Substitutions in a nanobody against a Streptomyces carrier domain-containing protein

The target is a carrier domain-containing protein from Streptomyces, possibly a single domain of it: MTATPQASRTRPSAVEVRVPDRAALAAADHRERSSMLDTYVRQELGRLLGIPPQSVDTTGRPMNSLGIGSIAGLELQHRMEAALQVELNLQMLLLANSAAELVDCLAGQLGGDRTSHWSDSGVMA

The starting binder is a nanobody, numbered sequentially along its chain: EVQLVESGGGLVQTGDSLRLSCAASGSNILLYEVAWFRQAPGKQRELVARVTSTGTTGYADFAKVRFTISRDTAKQTVYLQMSSLRPEDTAVYYCAVRKSLYDYWGQGTQVTVSS

Here is the predicted structure of the unmutated complex.
């Protein structure tokens, strides 16, 4: 029912993928960070697949089943590395068991977990 | 949910080699930091080796020369290659993965090195 346009659905003057604010990502807890990254990853995948972000299946299929070729995968890697300021491994990204697993992995990498390395028991980190 | 399974342990003689494997259901553990730990009877569990999601490795001093941690991307498996085994390497070896909120551990695989 569309009685009145309530939400502002103005097109952004920028293009279709909105890069998340890195300070907000770093300050968020894991759940909030995952939500922000889910939004971002859906936008990137939607762009690559030519479908709306909300139509991207993030839970039901592996990343490598989405039909993303090597060239598009490298572009995705470069875009995500630039947007998130992280080092990514393309093969690991494409082998994630779902986009949601990719999001969980990214959320952990982006700085919420200060104990992400096992270094306390005699191994130099 | 993530279930880790170690394999490849057994009874071997001093000087032998073994390769331990760690695999999971429900997760591609190569997206995360994976480590091997060991625990001998009456001792604390200790880190043996670790590998990050980007492939950077770290080793305990006792393992640096004789053990190698590695990964197989296609099989989503982490290995611990153990060479020149000694009786003091006798322990239960555990695989662990550090996912964002939780650490997950396998059941362990026994390695026994006889003289």
């Amino acid at each position: 029912m569309t009685a009145t346009p309530q939400a502002s659905r103005t097109r952004p003057s920028a293009v279709e993928v909105r890069v998340p604010d890195r300070a907000a990502l770093a300050a968020a807890d894991h759940r909030e960070r995952s939500s922000m990254l889910d939004t971002y990853v859906r936008q990137e995948l939607g762009r690559l697949l030519g479908i709306p972000p909300q139509s991207v299946d993030t839970t039901g299929r592996p990343m490598n089943s989405l039909g993303i070729g090597s060239i598009a995968g490298l572009e995705l890697q470069h875009r995500m590395e630039a947007a998130l300021q992280v080092e990514l491994n393309l093969q690991m990204l494409l082998l994630a068991n779902s986009a949601a697993e990719l999001v969980d992995c990214l959320a952990g990498q982006l700085g919420g977990d200060r104990t992400s390395h096992w270094s306390d028991s005699g191994v130099m980190a | 949910e993530v279930q880790l399974v170690e394999s490849g342990g057994g009874l071997v003689q001093t000087g032998d080699s073994l390769r331990l494997s760690c695999a999971a259901s429900g997760s591609n553990i190569l997206l995360y930091e994976v480590a091997w730990f060991r625990q001998a009877p009456g001792k604390q569990r200790e880190l043996v080796a670790r590998v990050t999601s980007t492939g950077t490795t770290g080793y305990a001093d006792f393992a640096k020369v004789r053990f190698t941690i590695s990964r197989d991307t296609a099989k989503q498996t982490v290995y611990l290659q153990m060479s020149s085994l000694r009786p003091e390497d006798t322990a239960v070896y555990y695989c662990a993965v550090r996912k964002s909120l939780y650490d997950y551990w396998g059941q362990g695989t026994q390695v026994t090195v006889s003289s």

Nothing here comes from measurement: every structure and every outcome is a computed prediction.

Trial 1. With the starting design as the baseline, would the S27->Y/Y32->F variant lose grip on the target?

Prediction: Yes, its grip would loosen. Both positions are in the binder's CDR1 loop. In the baseline, S27 hydrogen-bonds to target E101, while Y32 hydrogen-bonds to target D104 and rests against target C105. The variant cannot be placed reliably, so its contacts are unknown and neither substitution can be singled out.

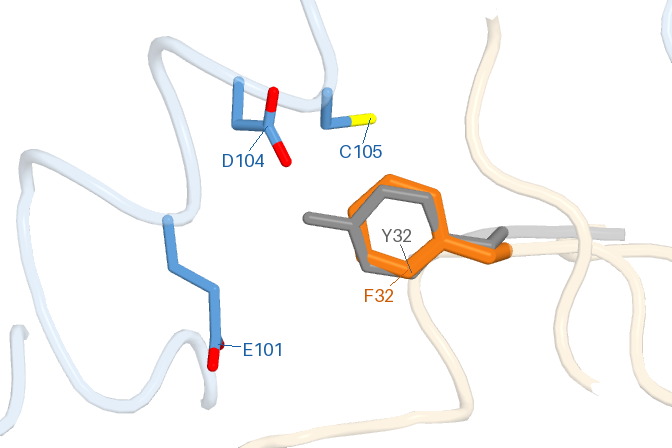
Y32->F near target E101, D104 and C105, with the old side chain in gray, the new one in orange and target residues in blue. The close-ups each come from a single predicted structure, whose polar contacts are dashed; the description keeps to bonds found in a majority of the models.

Trial 2. Where does S27->D land relative to the baseline?

Prediction: Below it, with no dependable binding arrangement. Aspartate puts a negative charge where the serine hydrogen-bonds to target E101, which is also negative. Repulsion is a plausible cause.

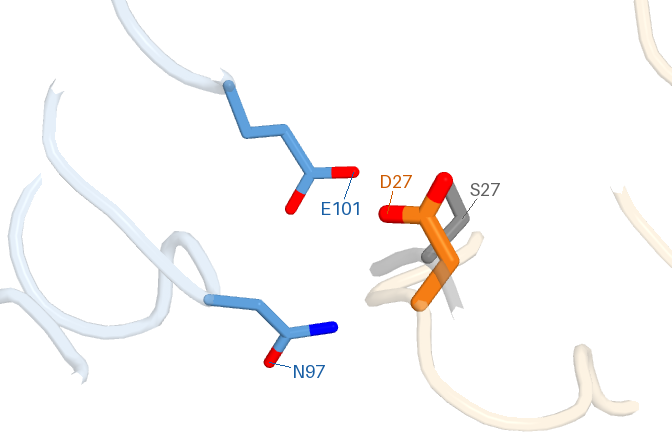
S27->D near target N97 and E101, with the variant laid onto the earlier design's pose.

Trial 3. What effect does N28->D/A96->I have on binding?

Prediction: Unfavourable. Binding suffers and the variant's placement is uncertain. Binder N28, in CDR1, hydrogen-bonds to the backbone of target L95 and, through its own backbone, to target E101. Binder A96, in CDR3, lies against target W118. Aspartate lacks asparagine's side-chain donor and isoleucine needs more room than alanine, so either could be responsible.

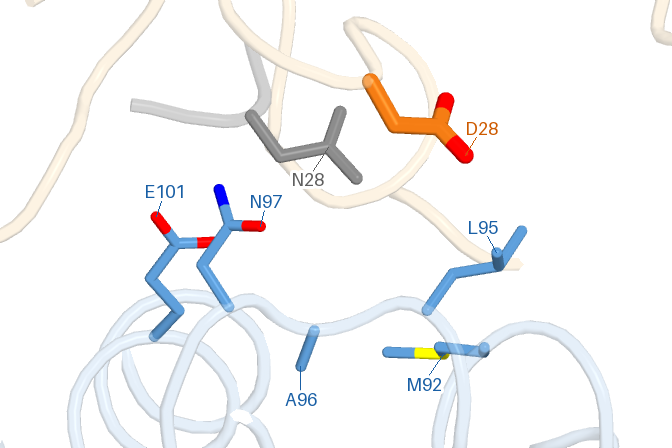
N28->D near target M92, L95, A96, N97 and E101.

Trial 4. How does L31->F/Y32->W bind compared with the baseline?

Prediction: More weakly. Binder L31, in CDR1, nestles among target M92, A96, E101 and C105, and its neighbour Y32 also reaches target C105. Enlarging both may crowd this helical surface, although the model is too uncertain to show how.

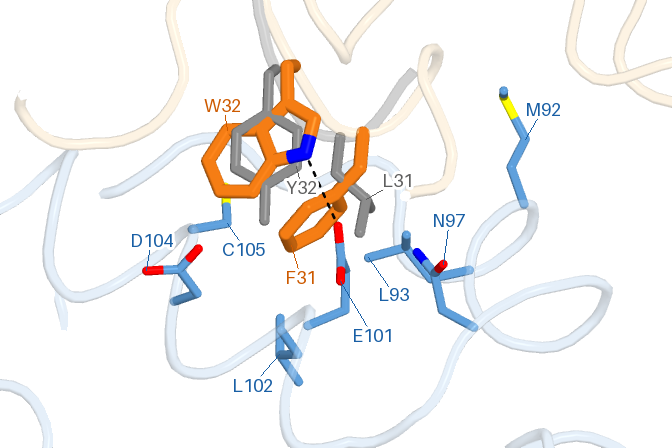
L31->F/Y32->W near target M92, N97, E101, D104 and C105.

Trial 5. Would S27->Y/V34->T loosen the binder's hold?

Prediction: No, its hold would tighten greatly. Binder Y27 gives up the serine's hydrogen bond and only grazes target N97 and E101. Binder position 34, also in CDR1, has marginal contact with target W118 both before and after. The new contacts are in CDR3, where binder R98 meets target R114 and binder D103 forms a salt bridge with it. Local contacts do not explain the gain, and neither substitution can take sole credit. Both are carried into the new baseline.

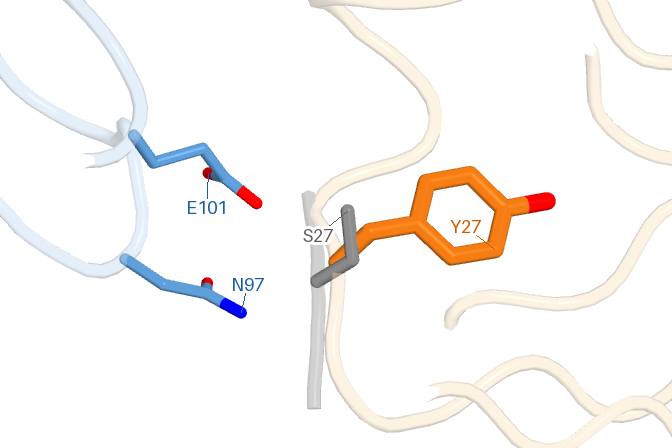
S27->Y near target N97 and E101.

Trial 6. Where does L101->G/D103->S stand against the baseline?

Prediction: Far above it. In CDR3, binder L101 leans on target H30, which glycine hardly reaches. Binder D103 gives up its salt bridge to target R114 and its contact with target W118, and S103 instead makes a backbone-to-backbone hydrogen bond with target V123.

The binder also settles into a different position. Its L4, Y32 and S53 gain contact with target A125, D104 and M92 respectively, while its E33 loses contact with target H117 and a hydrogen bond to the target W118 backbone. A smaller, more flexible CDR3 may fit better alongside the target's C-terminal tail. Both substitutions join the baseline.

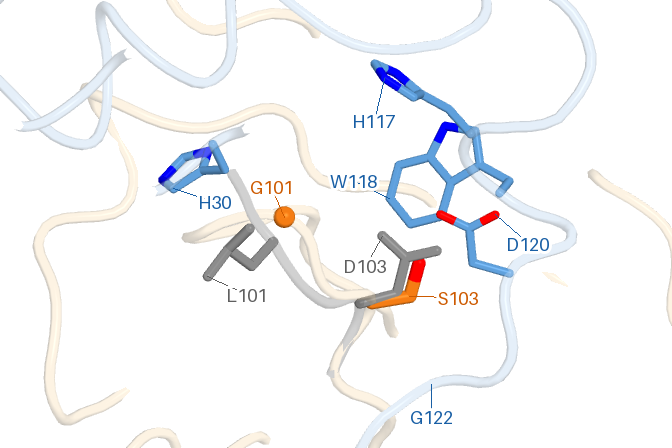
L101->G/D103->S near target H30, H117, W118, D120 and G122, with the old binder laid onto the new pose.

Trial 7. What does G101->H do to binding?

Prediction: It is strongly unfavourable. Binder G101 just brushes target H30, and with histidine there the model finds no trustworthy arrangement. The loop may need glycine's small size or its freedom to adopt unusual backbone angles.

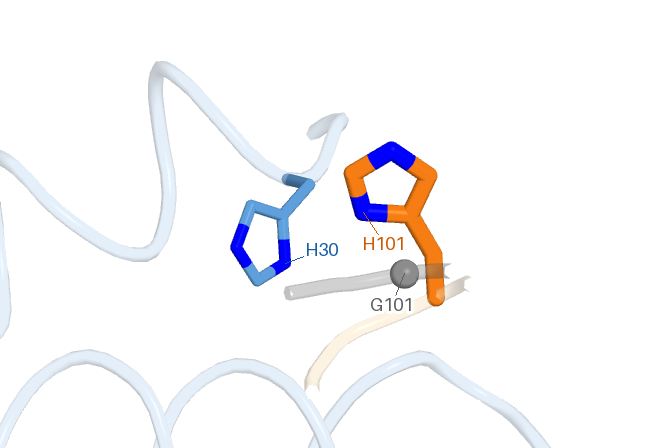
G101->H near target H30.

Trial 8. How tightly does G101->L/S103->E bind beside the baseline?

Prediction: Much more weakly. The restored leucine finds no lasting partner on the target, and binder E103 lies against target W118 instead of bonding to the target V123 backbone. The binder moves, and its L4, Y32 and Y104 lose contact with target A125, D104 and V123 respectively. This roughly reverses trial 6, supporting the idea that small residues here help engage the tail.

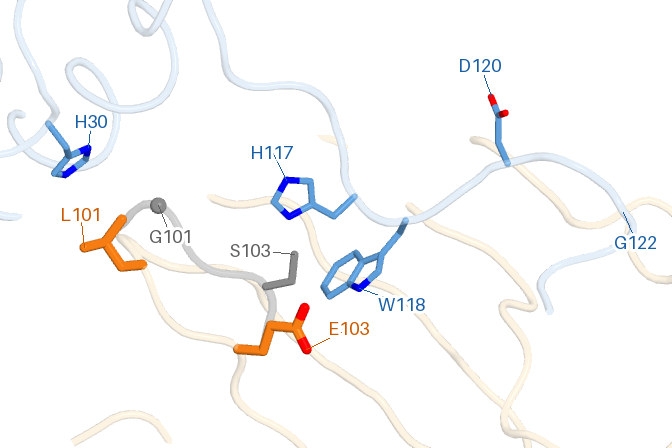
G101->L/S103->E near target H30, H117, W118, D120 and G122.

Trial 9. If Y32->F were made on its own, would the binder lose grip?

Prediction: No, its grip would tighten. Removing the hydroxyl costs hydrogen bonds to target D104 and the target E101 backbone, but the ring keeps its seat against target E101, D104 and C105. Those bonds may not repay the cost of taking the hydroxyl out of water. The same substitution belongs to the unfavourable pair in trial 1, so context seems to matter. F32 enters the baseline.

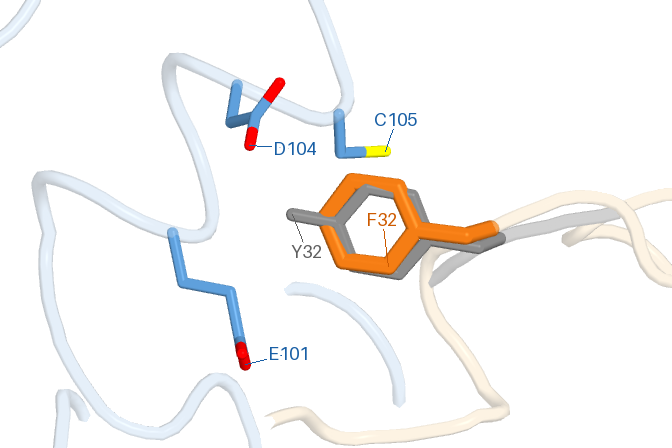
Y32->F near target E101, D104 and C105.

Trial 10. Where does S53->D/A96->Y fall relative to the baseline?

Prediction: Far below it. In CDR2, binder S53 only skims target M92 and Q109, whereas D53 presses on M92, hydrogen-bonds to Q109 and forms a salt bridge with target R114. Binder Y96, like the alanine, touches target W118. However, the binder is displaced, and its L30, R98 and Y102 part from target Q91, W118 and V123 respectively. Attractive new bonds apparently fail to offset the disturbed fit, which either substitution could cause.

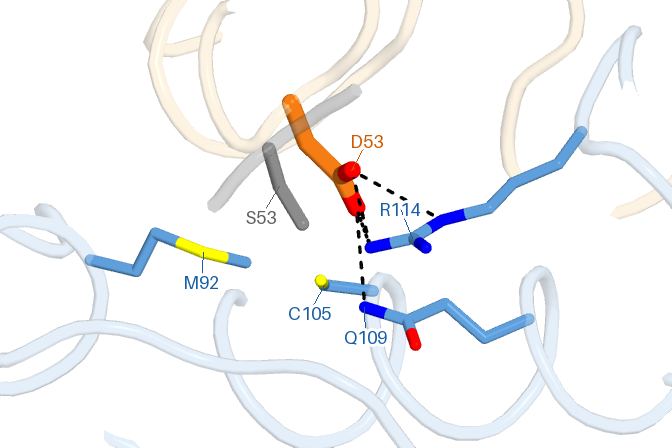
S53->D near target M92, C105, Q109 and R114.

Trial 11. What is the effect of Y27->S/L31->F on binding?

Prediction: Binding suffers badly, and no reliable complex emerges. Binder Y27 has only slight contact with target N97 and E101, while binder L31 fits against target A96, E101 and C105. As in trial 4, a ring at position 31 may fit poorly, but the return to serine could also contribute.

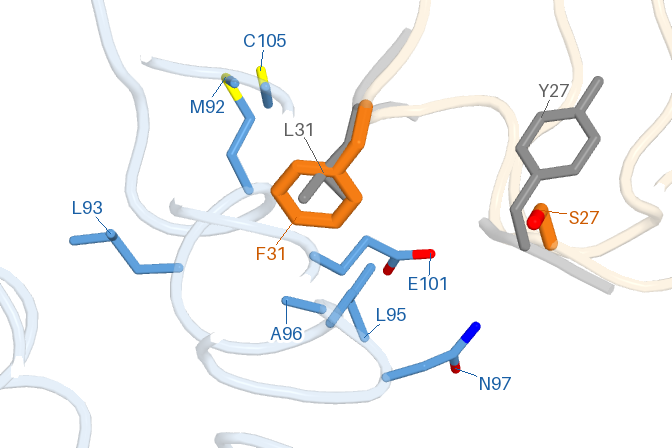
Y27->S/L31->F near target M92, L95, A96, N97, E101 and C105.

Trial 12. How does F32->V/Y104->R bind compared with the baseline?

Prediction: Far more weakly, with its position unresolved. Binder F32 covers target E101, D104 and C105, and binder Y104, in CDR3, rests on target V123. Valine offers less surface, and charged arginine is a poor match for a nonpolar partner, so losing either ring could matter.

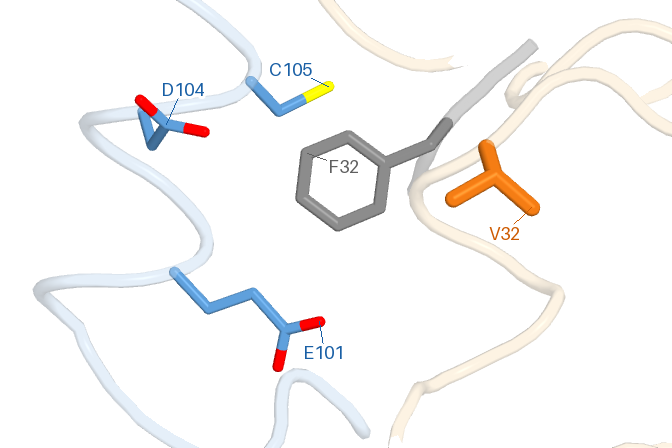
F32->V near target E101, D104 and C105.

Trial 13. Would T54->S/G101->S weaken the binder's grip?

Prediction: Yes, it would. In CDR2, binder T54 hydrogen-bonds to target E87 and lies against both it and target M92. Serine keeps the hydroxyl but holds no consistent contact, suggesting that threonine's methyl group helps seat the residue. Binder S101 reaches target H30, while neighbouring Y102 comes away from target V123. Either change could account for the loss.

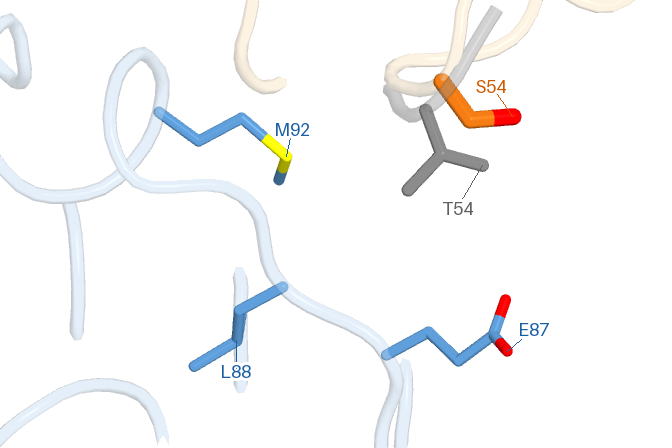
T54->S near target E87, L88 and M92.

Trial 14. Where does S53->T/Y104->F land against the baseline?

Prediction: About on par. Binder T53 remains at the fringe of target M92 and Q109, and binder F104 rests on target V123 as the tyrosine does. The hydroxyl at position 104 therefore seems dispensable. The baseline is unchanged.

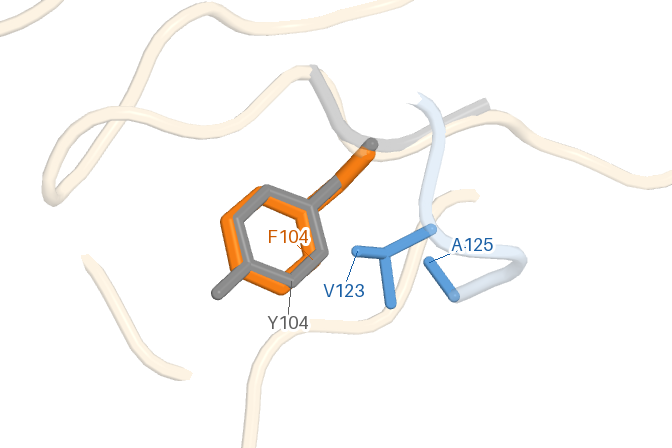
Y104->F near target V123 and A125.

Trial 15. How does L31->F/R98->V affect binding?

Prediction: Very unfavourably. Binder F31 picks up target M92 and L95 but leaves target E101. Binder R98 spans target H117 and W118, whereas the shorter valine reaches only W118. The binder repositions, its T54 no longer rests against target E87, and its Y102 and S103 both release target V123. The two substitutions' shares cannot be separated here.

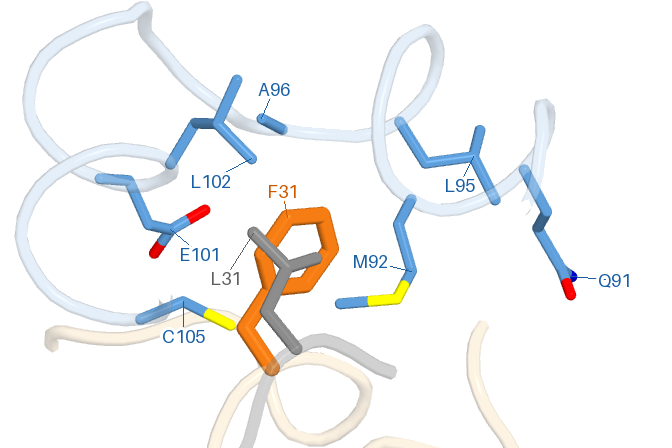
L31->F near target Q91, M92, L95, A96, E101 and C105.

Trial 16. How strongly does V97->F/Y104->R bind relative to the baseline?

Prediction: Much more weakly. Binder position 97, in CDR3, stays at the margin of target W118, and binder R104 fails to keep the tyrosine's contact with target V123. As the binder moves, its R98 and S100 gain contact with target S116 and H30 respectively, but S100 loses its hydrogen bonds to target D104 and binder Y102 leaves target V123. Together with trials 12 and 14, this suggests that binder position 104 prefers a ring, though arginine is never tried alone.

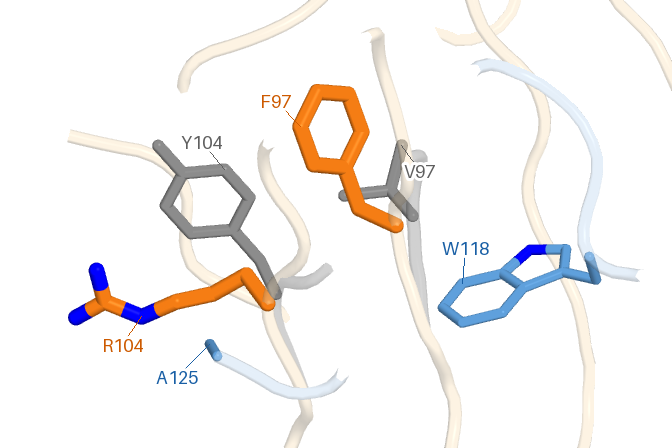
V97->F/Y104->R near target W118 and A125, with the old binder laid onto the new pose.

Trial 17. Would the T54->S/G101->Y variant lose its hold?

Prediction: Yes, by a wide margin. Binder S54 again lets go of target E87 and M92. Binder Y101 reaches target H30, but binder L30 and W105 lose contact with target L95 and G122 respectively, and the backbone of binder S100 loses its hydrogen bond to target D104. The drop exceeds that of trial 13, which differs only at position 101, so added bulk there appears costly.

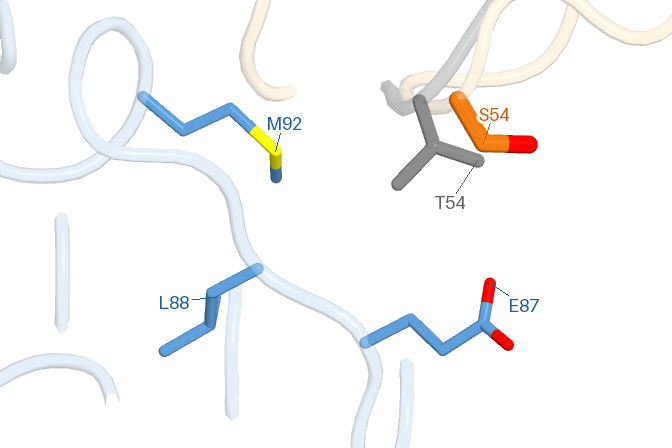
T54->S near target E87, L88 and M92.

Trial 18. Where does L31->F alone land relative to the baseline?

Prediction: Far below it. The ring retains leucine's contacts with target A96, E101 and C105 and adds target M92 and L95. Meanwhile, binder L30 separates from target Q91 and L95, and binder T54 stops resting against target E87. Phenylalanine seems to gain contact at its neighbours' expense, consistent with every other trial that includes it.

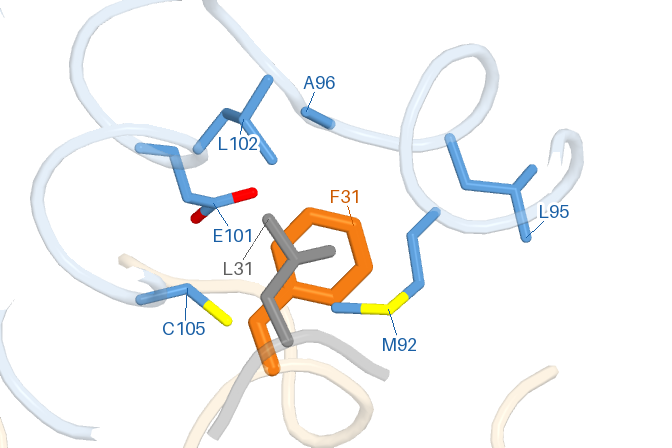
L31->F near target M92, L95, A96, E101 and C105.

The best design overall comes from trial 9 and carries S27->Y/Y32->F/V34->T/L101->G/D103->S. Its interface is modelled with confidence, and it is predicted to bind far better than the start.

Final sequence: EVQLVESGGGLVQTGDSLRLSCAASGYNILLFETAWFRQAPGKQRELVARVTSTGTTGYADFAKVRFTISRDTAKQTVYLQMSSLRPEDTAVYYCAVRKSGYSYWGQGTQVTVSS

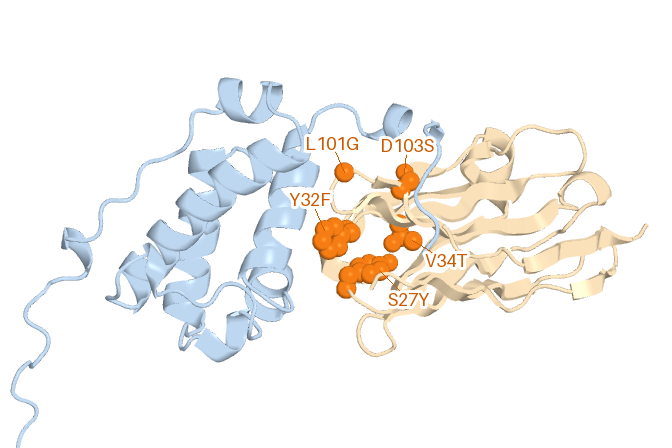
The whole final complex, with the target in pale blue, the binder in pale orange and side chains that differ from the start as orange spheres.

The predictions favour a binder that holds both the target's helical surface and its C-terminal stretch. Across target Q91 to C105, they favour leucine at binder position 31, beside L30, and phenylalanine at 32. Polar contacts surround these: binder N28 bonds to target L95 and E101, binder T54 to target E87, and binder K99 and S100 to target D104. Y27 and T34 are favoured as a pair, for reasons the contacts leave unclear.

Toward the C-terminus, binder E33, A35, F37, A96 and R98 enclose target W118, binder Y102, S103 and Y104 hold target V123, and binder W105 meets target G122. Here the predictions favour glycine at binder position 101, serine at 103 and an aromatic ring at 104.

The clearest changes to avoid in the binder are phenylalanine at 31, a side chain at 101 once the tail is engaged, and aspartate at 27. Serine at 54, arginine at 104 and larger residues at 96 are also suspect, though each is tried only in combination. Throughout, the predictions favour preserving the fit of the whole interface over adding contacts at a single residue.